Reading the interface between a minibinder and a DUF4431 protein

The target, a DUF4431 domain-containing protein from Methylobacteriaceae: MRGRMARLWLALAVAVSSSAAMAGAAAAPCYRYTERLTFSGTLAIKTYPGPPNYESVAQGDRPETVLVLLLPKPVCIEANKADASGLDEAVSGVRAVQLAATRKQLGVSSGQKVRVSGTVFAAHTGHHHTPIVMSEVKAEEAR

The starting minibinder, 77 residues long: MTVEKLIELLKYIMKKIFDKRDKEKQEKALENILEELNKMPEEEQAEFLYKQAERMAYSDDNEKERAEALELIKEVA

Modelled complex:
């Protein structure tokens, strides 16, 4: 029976779709806010709109120039459920990390491939221009 | 005494970090911290507040402000 064979294949496709949903739930573990993290990437200098509105330099907001690590692959961070403040929420798809440091402190140049380590926190003010920001930044050898 | 001073220090540090546009987020974060503080034994409260103040200080991306905050935390210790 032609229709029954076709329906059996469709049923398998539906089951595969359900398995795909389960596979999505088995994605690799994310990083944790409670650890000192190490990321490799390309160093960039970025300018963002700052005070008072954090919306547009052309409209009169003060430019804020920050150091950003551009990640070759997106990362995720788990929520820190032990964070009493509730600020360190889960984030995903992170491709850029603002560094609370200067190029001089790190001894590196814009465009350079670098490896940095530090403590991260989730963005919670207008001065935080990437989903997570790294403080206590230490530069390490990229190779 | 020490707990009250640490709460004042935490509030001061958070006020430096959060601007007026972030006031709702600042107030909710502080409320959450104080709620957790009230659930724990008295002997754990000072250490908890030191950790919260230090954590907030490290979220200040202004190097000078961060250093000043960390120094104040040391002085209370």
């Amino acid at each position: 029976m032609r229709g029954r064979m076709a329906r059996l294949w469709l049923a398998l496709a539906v089951a595969v779709s359900s398995s795909a949903a389960m596979a999505g739930a088995a994605a690799a573990p994310c990083y944790r806010y409670t650890e000192r993290l190490t990321f490799s990437g390309t160093l960039a200098i970025k300018t963002y709109p700052g005070p008072p509105n954090y919306e547009s330099v052309a409209q009169g907001d003060r430019p804020e120039t920050v150091l950003v690590l551009l990640l070759p692959k997106p990362v995720c961070i788990e929520a820190n459920k032990a964070d009493a403040s509730g600020l360190d929420e889960a984030v995903s798809g992170v491709r850029a990390v603002q560094l609370a440091a200067t190029r001089k402190q790190l001894g590196v140049s814009s465009g350079q491939k670098v490896r940095v380590s530090g403590t991260v926190f989730a963005a919670h003010t207008g001065h935080h221009h990437t989903p997570i920001v790294m403080s206590e930044v230490k530069a390490e050898e990229a190779r | 005494m020490t707990v009250e001073k640490l709460i004042e220090l935490l509030k001061y540090i958070m006020k430096k970090i959060f601007d007026k546009r972030d006031k709702e987020k600042q107030e909710k974060a502080l409320e959450n911290i104080l709620e957790e503080l009230n659930k724990m034994p008295e002997e754990e409260q000072a250490e908890f507040l030191y950790k919260q103040a230090e954590r907030m200080a490290y979220s200040d991306d202004n190097e000078k402000e961060r250093a000043e905050a960390l120094e104040l935390i040391k002085e209370v210790a």

The target's site is mostly loops, including Asn53 to Glu55, Asp83 to Asp88 and His124 to His128, with strand residues such as Phe121 and Ser135 and the helical Gln105. All structures and binding effects here are computed predictions, not measurements. Replacements are always in the binder, and each mutant is made from and compared with the incumbent, the best design so far.

Do Ile17Thr, Lys25Tyr and Ser59Ala together help or harm binding? They are predicted to harm it greatly, leaving no reliable pose. In the incumbent, Ile17 only grazes the target, but Lys25 in helix 2 lies against target Leu87 and His124, and Ser59 in helix 3 hydrogen-bonds to that histidine. Alanine lacks the hydroxyl for this, one possible cause.

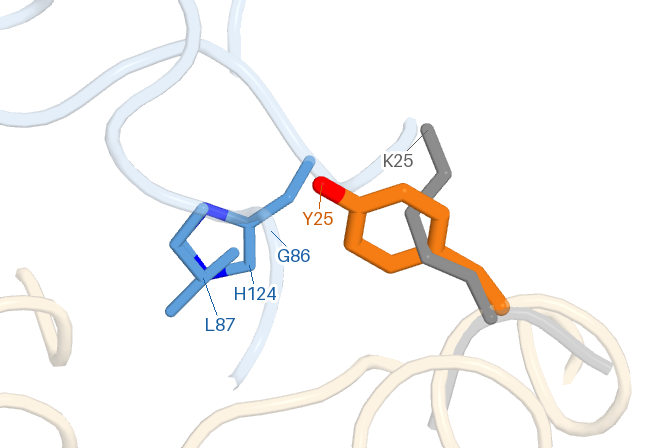
Lys25Tyr near target Leu87 and His124, with the old side chain gray, the new one orange and target residues blue. Here and below, any dashes link polar atoms that lie close in one sampled model; a bond that most other predictions lack is treated as absent in the text.

How would Ala29Val with Tyr58Phe change the interaction? It should weaken sharply, and no convincing complex emerges. Binder Ala29 sits against target Ser85 and Leu87, where valine may be too bulky. Binder Tyr58 hydrogen-bonds to target Glu136, which phenylalanine's side chain cannot do.

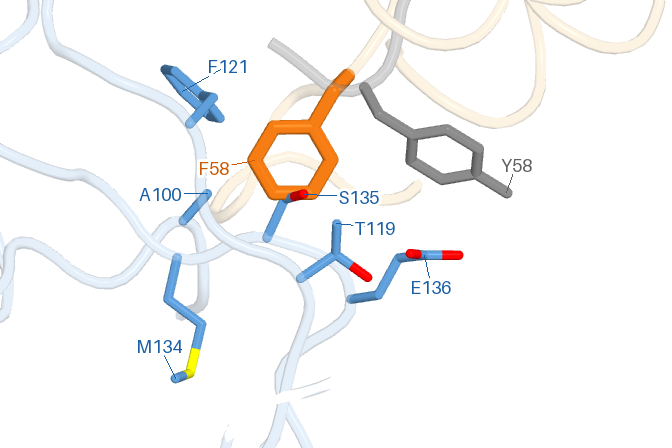
Tyr58Phe, overlaid on the earlier pose, near target Phe121, Ser135 and Glu136.

Is binding enhanced by Asp22Tyr with Ser59Ala? No, the prediction is much diminished binding, with no trustworthy pose. The binder's loop residue Asp22 only brushes target His124 to Gly126. Losing the Ser59 hydroxyl is again a suspect, though a large ring at 22 could also interfere.

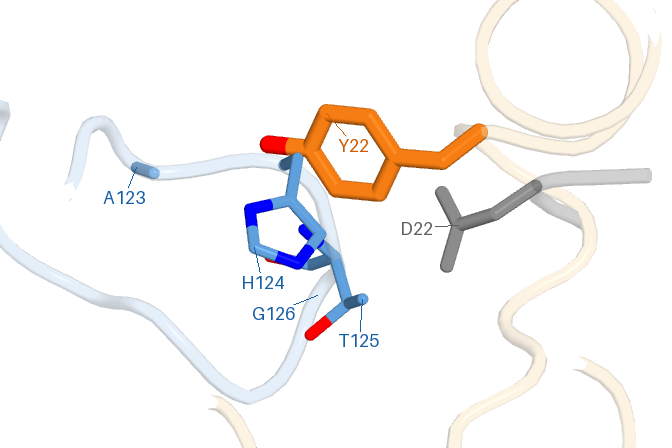
Asp22Tyr, overlaid on the earlier pose, near target His124, Thr125 and Gly126.

Is the mutant with Arg55His and Asp61Phe a better binder than the incumbent? No, it is predicted to be far poorer and cannot be placed with confidence. Binder Arg55, in helix 3, forms salt bridges with target Asp83 and Asp88. Histidine is shorter and mostly uncharged, so it probably cannot sustain them. The binder's loop residue Asp61 has little contact to lose.

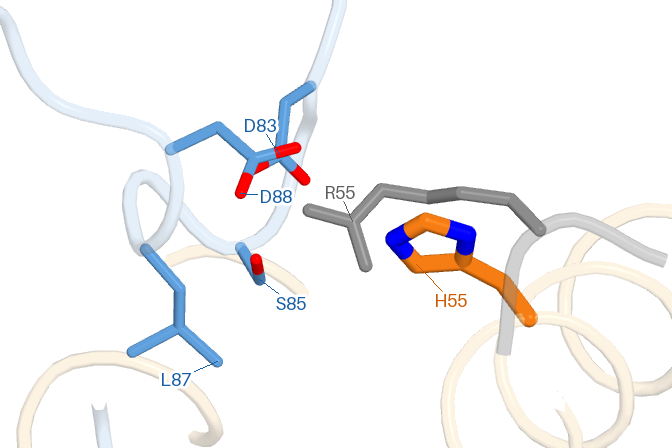
Arg55His near target Asp83, Leu87 and Asp88.

Do Asp19Gly, Arg55Phe and Asp61Arg hurt binding? Yes, badly in the prediction, which finds no dependable pose. Phenylalanine offers the target's aspartates no charge, and glycine removes the side chain of binder Asp19, which hydrogen-bonds to target Tyr54. Position 61 also reverses charge, so the blame cannot be apportioned.

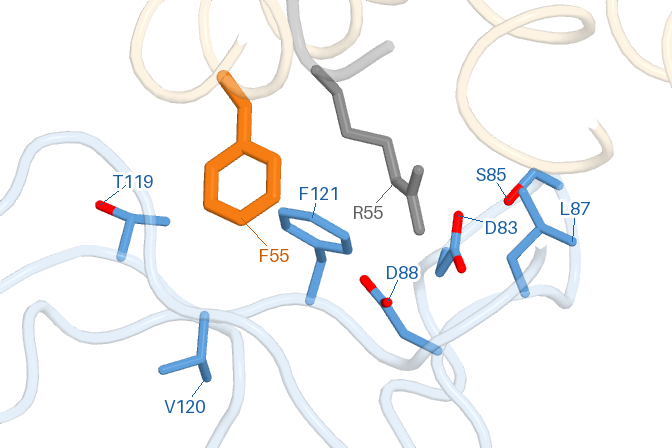
Arg55Phe, overlaid on the earlier pose, near target Asp83, Asp88 and Phe121.

How should Asp22Pro with Lys25Arg rank against the incumbent? Far below it in predicted binding, with the pose left uncertain. Proline may distort the binder's loop, while arginine keeps the charge but brings a broader tip to target Leu87 and His124.

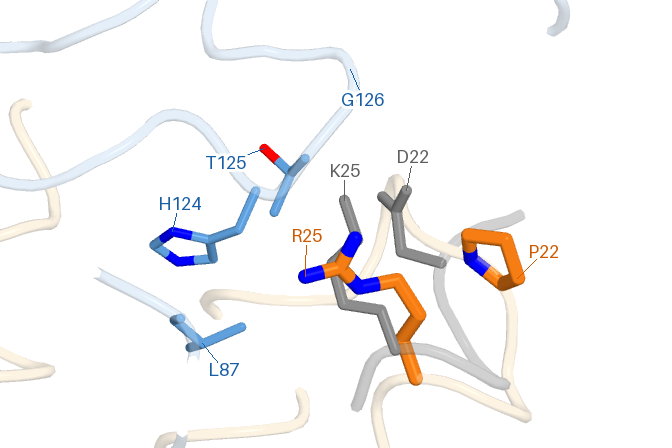
Lys25Arg and Asp22Pro, overlaid on the earlier pose, near target Leu87, His124 and Thr125.

Do Tyr58Phe and Ser59Gly help or harm? The computed harm is large, and no credible docking remains. These neighbors in helix 3 each lose a hydroxyl, presumably costing the hydrogen bonds to target Glu136 and His124. Glycine may also loosen the helix.

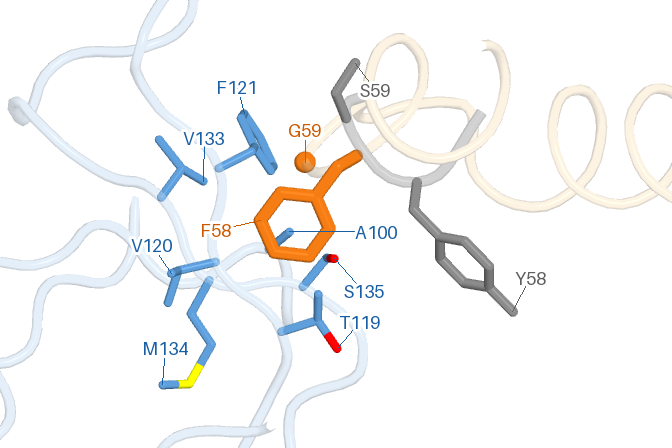
Tyr58Phe and Ser59Gly, overlaid on the earlier pose, near target Phe121, Val133 and Ser135.

How would Arg21Leu with Ala29Gly change the interaction? It is expected to weaken greatly, again without a reliable pose. The binder's loop residue Arg21 hydrogen-bonds to the backbone of target Asn53, something leucine's side chain cannot do. Glycine at 29 removes the methyl group that meets target Ser85 and Leu87.

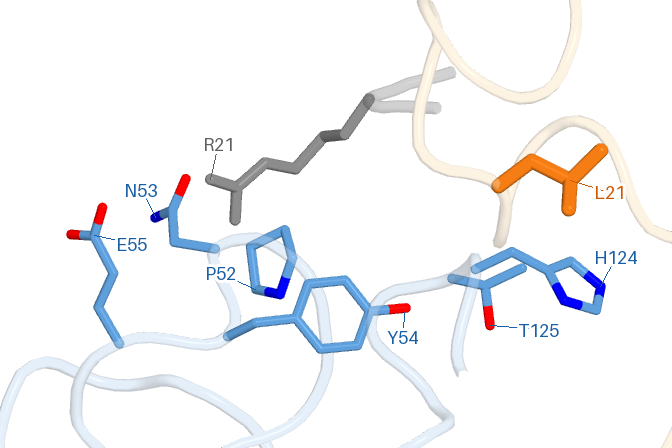
Arg21Leu, overlaid on the earlier pose, near target Asn53, Tyr54 and Glu55.

Is binding enhanced by Arg55Lys with Tyr58Asn? Yes, it is predicted to be enhanced, and this mutant becomes the incumbent. Lysine keeps the salt bridges to target Asp83 and Asp88, and asparagine keeps the hydrogen bonds to target Ser135 and Glu136. Binder Arg66 gains a hydrogen bond to the target's Ala100 backbone, although some packing on target Ser85 and Leu87 goes. Smaller side chains with the same polar roles may simply fit better.

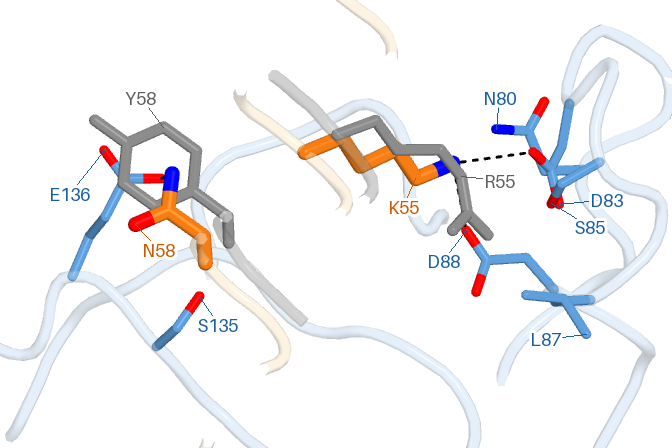
Tyr58Asn and Arg55Lys near target Asp83, Asp88, Ser135 and Glu136.

Is the mutant with Asp19Tyr, Lys25Arg and Glu63Arg the better binder? No, it is modelled as far poorer. Binder Tyr19 and Arg63 gain hydrogen bonds to target His127, and Arg25 packs as lysine did. However, position 63 in helix 4 gives up target Gln105, and binder Asn58 loses its hydrogen bonds. New contacts evidently need not mean a better design.

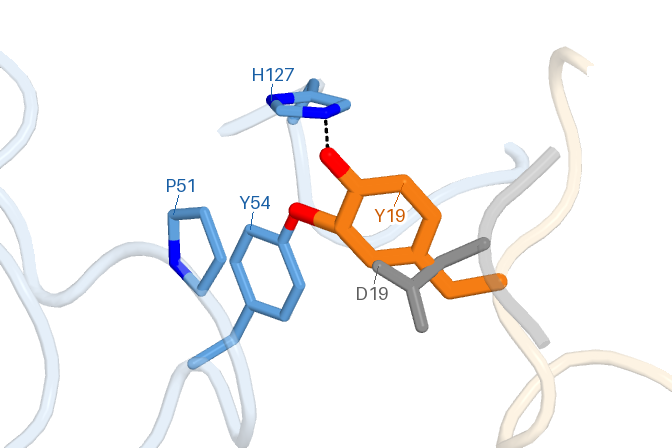
Asp19Tyr near target Pro51, Tyr54 and His127.

Do Asp22Thr and Phe48Tyr hurt binding? Yes, predicted binding is plainly worse. In the incumbent, binder Asp22 now hydrogen-bonds to the target's Gly126 backbone. Threonine does not, and binder Asp19 takes over that bond while releasing target Tyr54. In helix 3, Tyr48 scarcely reaches target Ala84, where phenylalanine packed, so a hydroxyl may be unwelcome there.

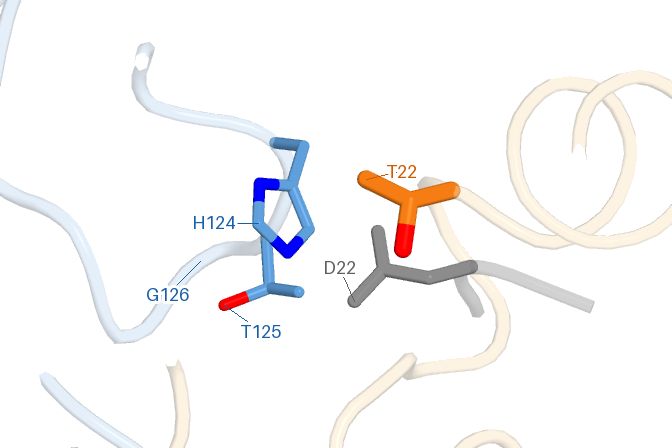
Asp22Thr near target His124, Thr125 and Gly126.

How should Arg21Lys with Met56Phe rank? Above the incumbent in predicted binding, so both replacements are kept. Binder Lys21 retains the bond to the target's Asn53 backbone and adds a salt bridge to target Glu55. In helix 3, Phe56 rests on target Leu87, which methionine was only skimming. Added charge pairing and hydrophobic contact plausibly outweigh the loss of binder Asn58's hydrogen bonds.

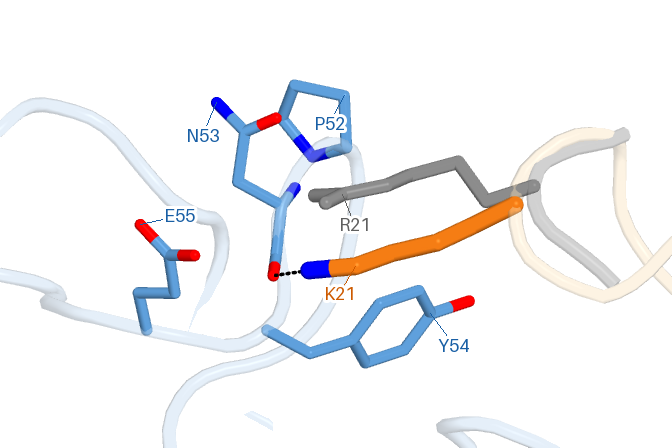
Arg21Lys near target Asn53, Tyr54 and Glu55.

Do Lys20Gly and Glu44Gln help or harm? Neither, really: predicted binding is about the same, and the incumbent stays. Neither the loop position 20 nor position 44 in helix 3 makes lasting contact with the target, before or after.

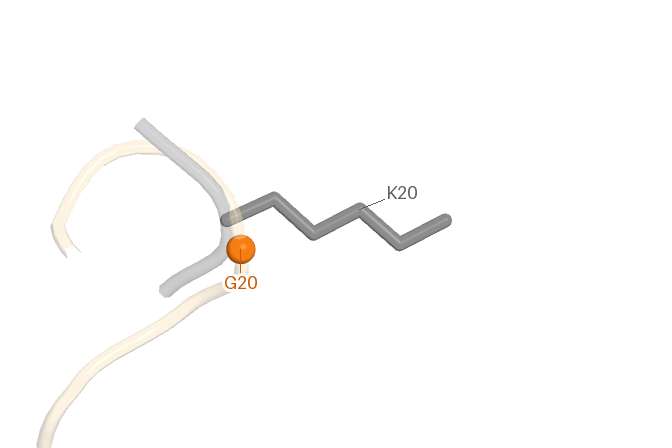
Lys20Gly, with no target residue close enough to draw.

How would Asn58Leu, Glu63Leu and Arg66Phe change the interaction? The prediction is that it weakens severely. Binder Leu58 makes only glancing contact where asparagine lay against target Glu136. In helix 4, the hydrogen bonds to target Gln105 and the Ala100 backbone vanish, with no steady contact in their place. This patch appears to need polar partners.

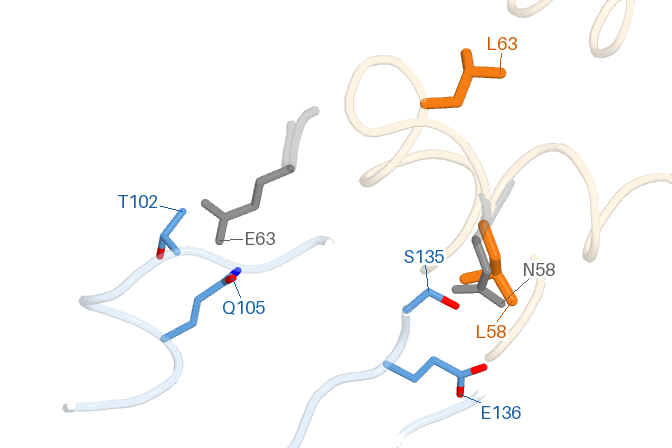
Asn58Leu and Glu63Leu near target Thr102, Gln105, Ser135 and Glu136.

Is binding enhanced by Ile17Val, Glu36Thr and Asp61Thr? Yes, in the model it is, and all three are carried forward. Binder Val17 remains marginal, Thr36 in helix 2 meets target Ala84 as glutamate did, and Thr61 drops a hydrogen bond that aspartate had formed with target Gln98. Binder Asn58 regains its backbone bond to target Ser135, but the contacts do not clearly explain the gain.

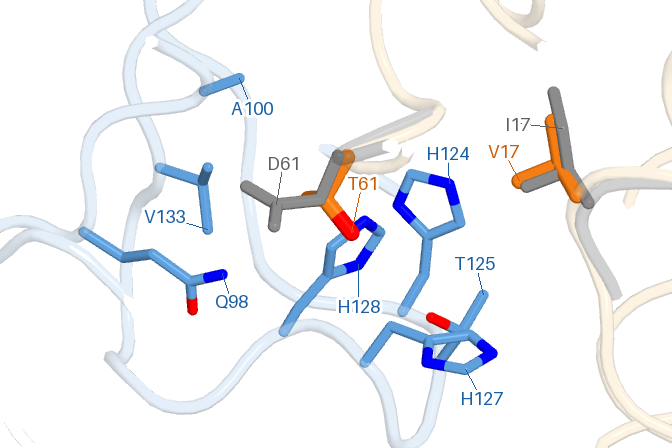
Asp61Thr and Ile17Val near target Gln98, His124, His127 and His128.

Is the mutant with Lys25Leu, Phe56Trp and Glu63Arg the better binder? No, its computed binding is far poorer. Binder Leu25 still meets target Leu87 and His124, but Trp56 lacks phenylalanine's contact with target Ser85, and Arg63 loses the hydrogen bond to target Gln105. Binder Asp22 also lets go of target Gly126. Any of the three replacements may contribute.

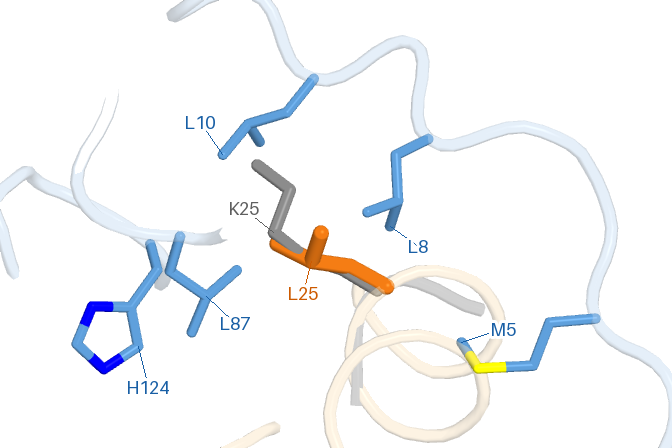
Lys25Leu, with the old binder overlaid on the new pose, near target Leu87 and His124.

Do Asp19Gly and Phe48Leu hurt binding? No, predicted binding is essentially unchanged, and the incumbent stays. Leucine still covers target Ala84. Glycine abandons target Tyr54 and binder Lys55 loses its bridge to target Asp83, with no evident net cost. This suggests that Asp19Gly was not the main problem when it accompanied Arg55Phe and Asp61Arg.

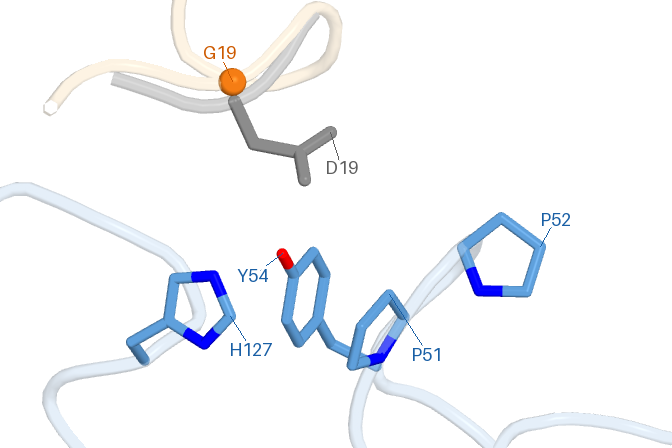
Asp19Gly near target Pro51, Tyr54 and His127.

The best design overall carries Ile17Val, Arg21Lys, Glu36Thr, Arg55Lys, Met56Phe, Tyr58Asn and Asp61Thr. It has a confidently modelled interface and is predicted to bind far better than the start.

Its sequence is: MTVEKLIELLKYIMKKVFDKKDKEKQEKALENILETLNKMPEEEQAEFLYKQAEKFANSDTNEKERAEALELIKEVA

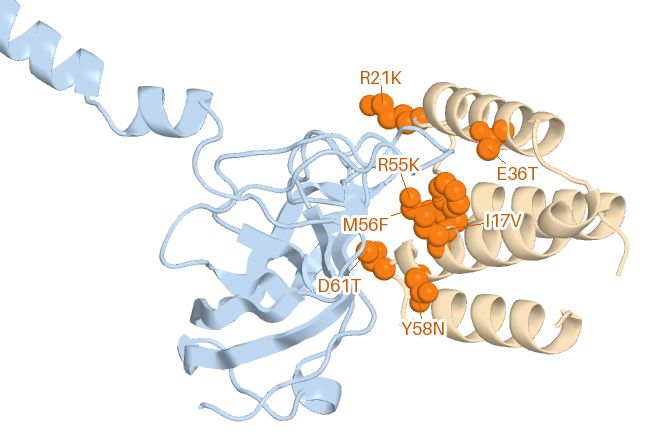
The final complex, with the target pale blue, the binder pale orange and side chains that differ from the start as orange spheres.

Since replacements always come in groups, the preferences of single positions are inferences. The predictions favor a positive charge at binder position 55, facing target Asp83 and Asp88, and lysine at 21 beside target Asn53 and Glu55. Around target Ala84, Ser85 and Leu87, they favor nonpolar packing from binder Ala29, Ile33, Phe56 and phenylalanine or leucine at 48, with Lys25 spanning target Leu87 and His124. Elsewhere they favor polar binder side chains: Asp22 for the target's Gly126 backbone, Ser59 for His124, Asn58 beside Ser135 and Glu136, Glu63 for Gln105, and Arg66 for the Ala100 backbone.

Binder positions 19, 20 and 44 look more forgiving. The predictions weigh against removing the charge at 55 or the hydroxyl at 59, putting hydrophobic residues at 58, 63 and 66, or making 63 positive, and every mutant that alters Asp22, Lys25 or Ala29 fares worse.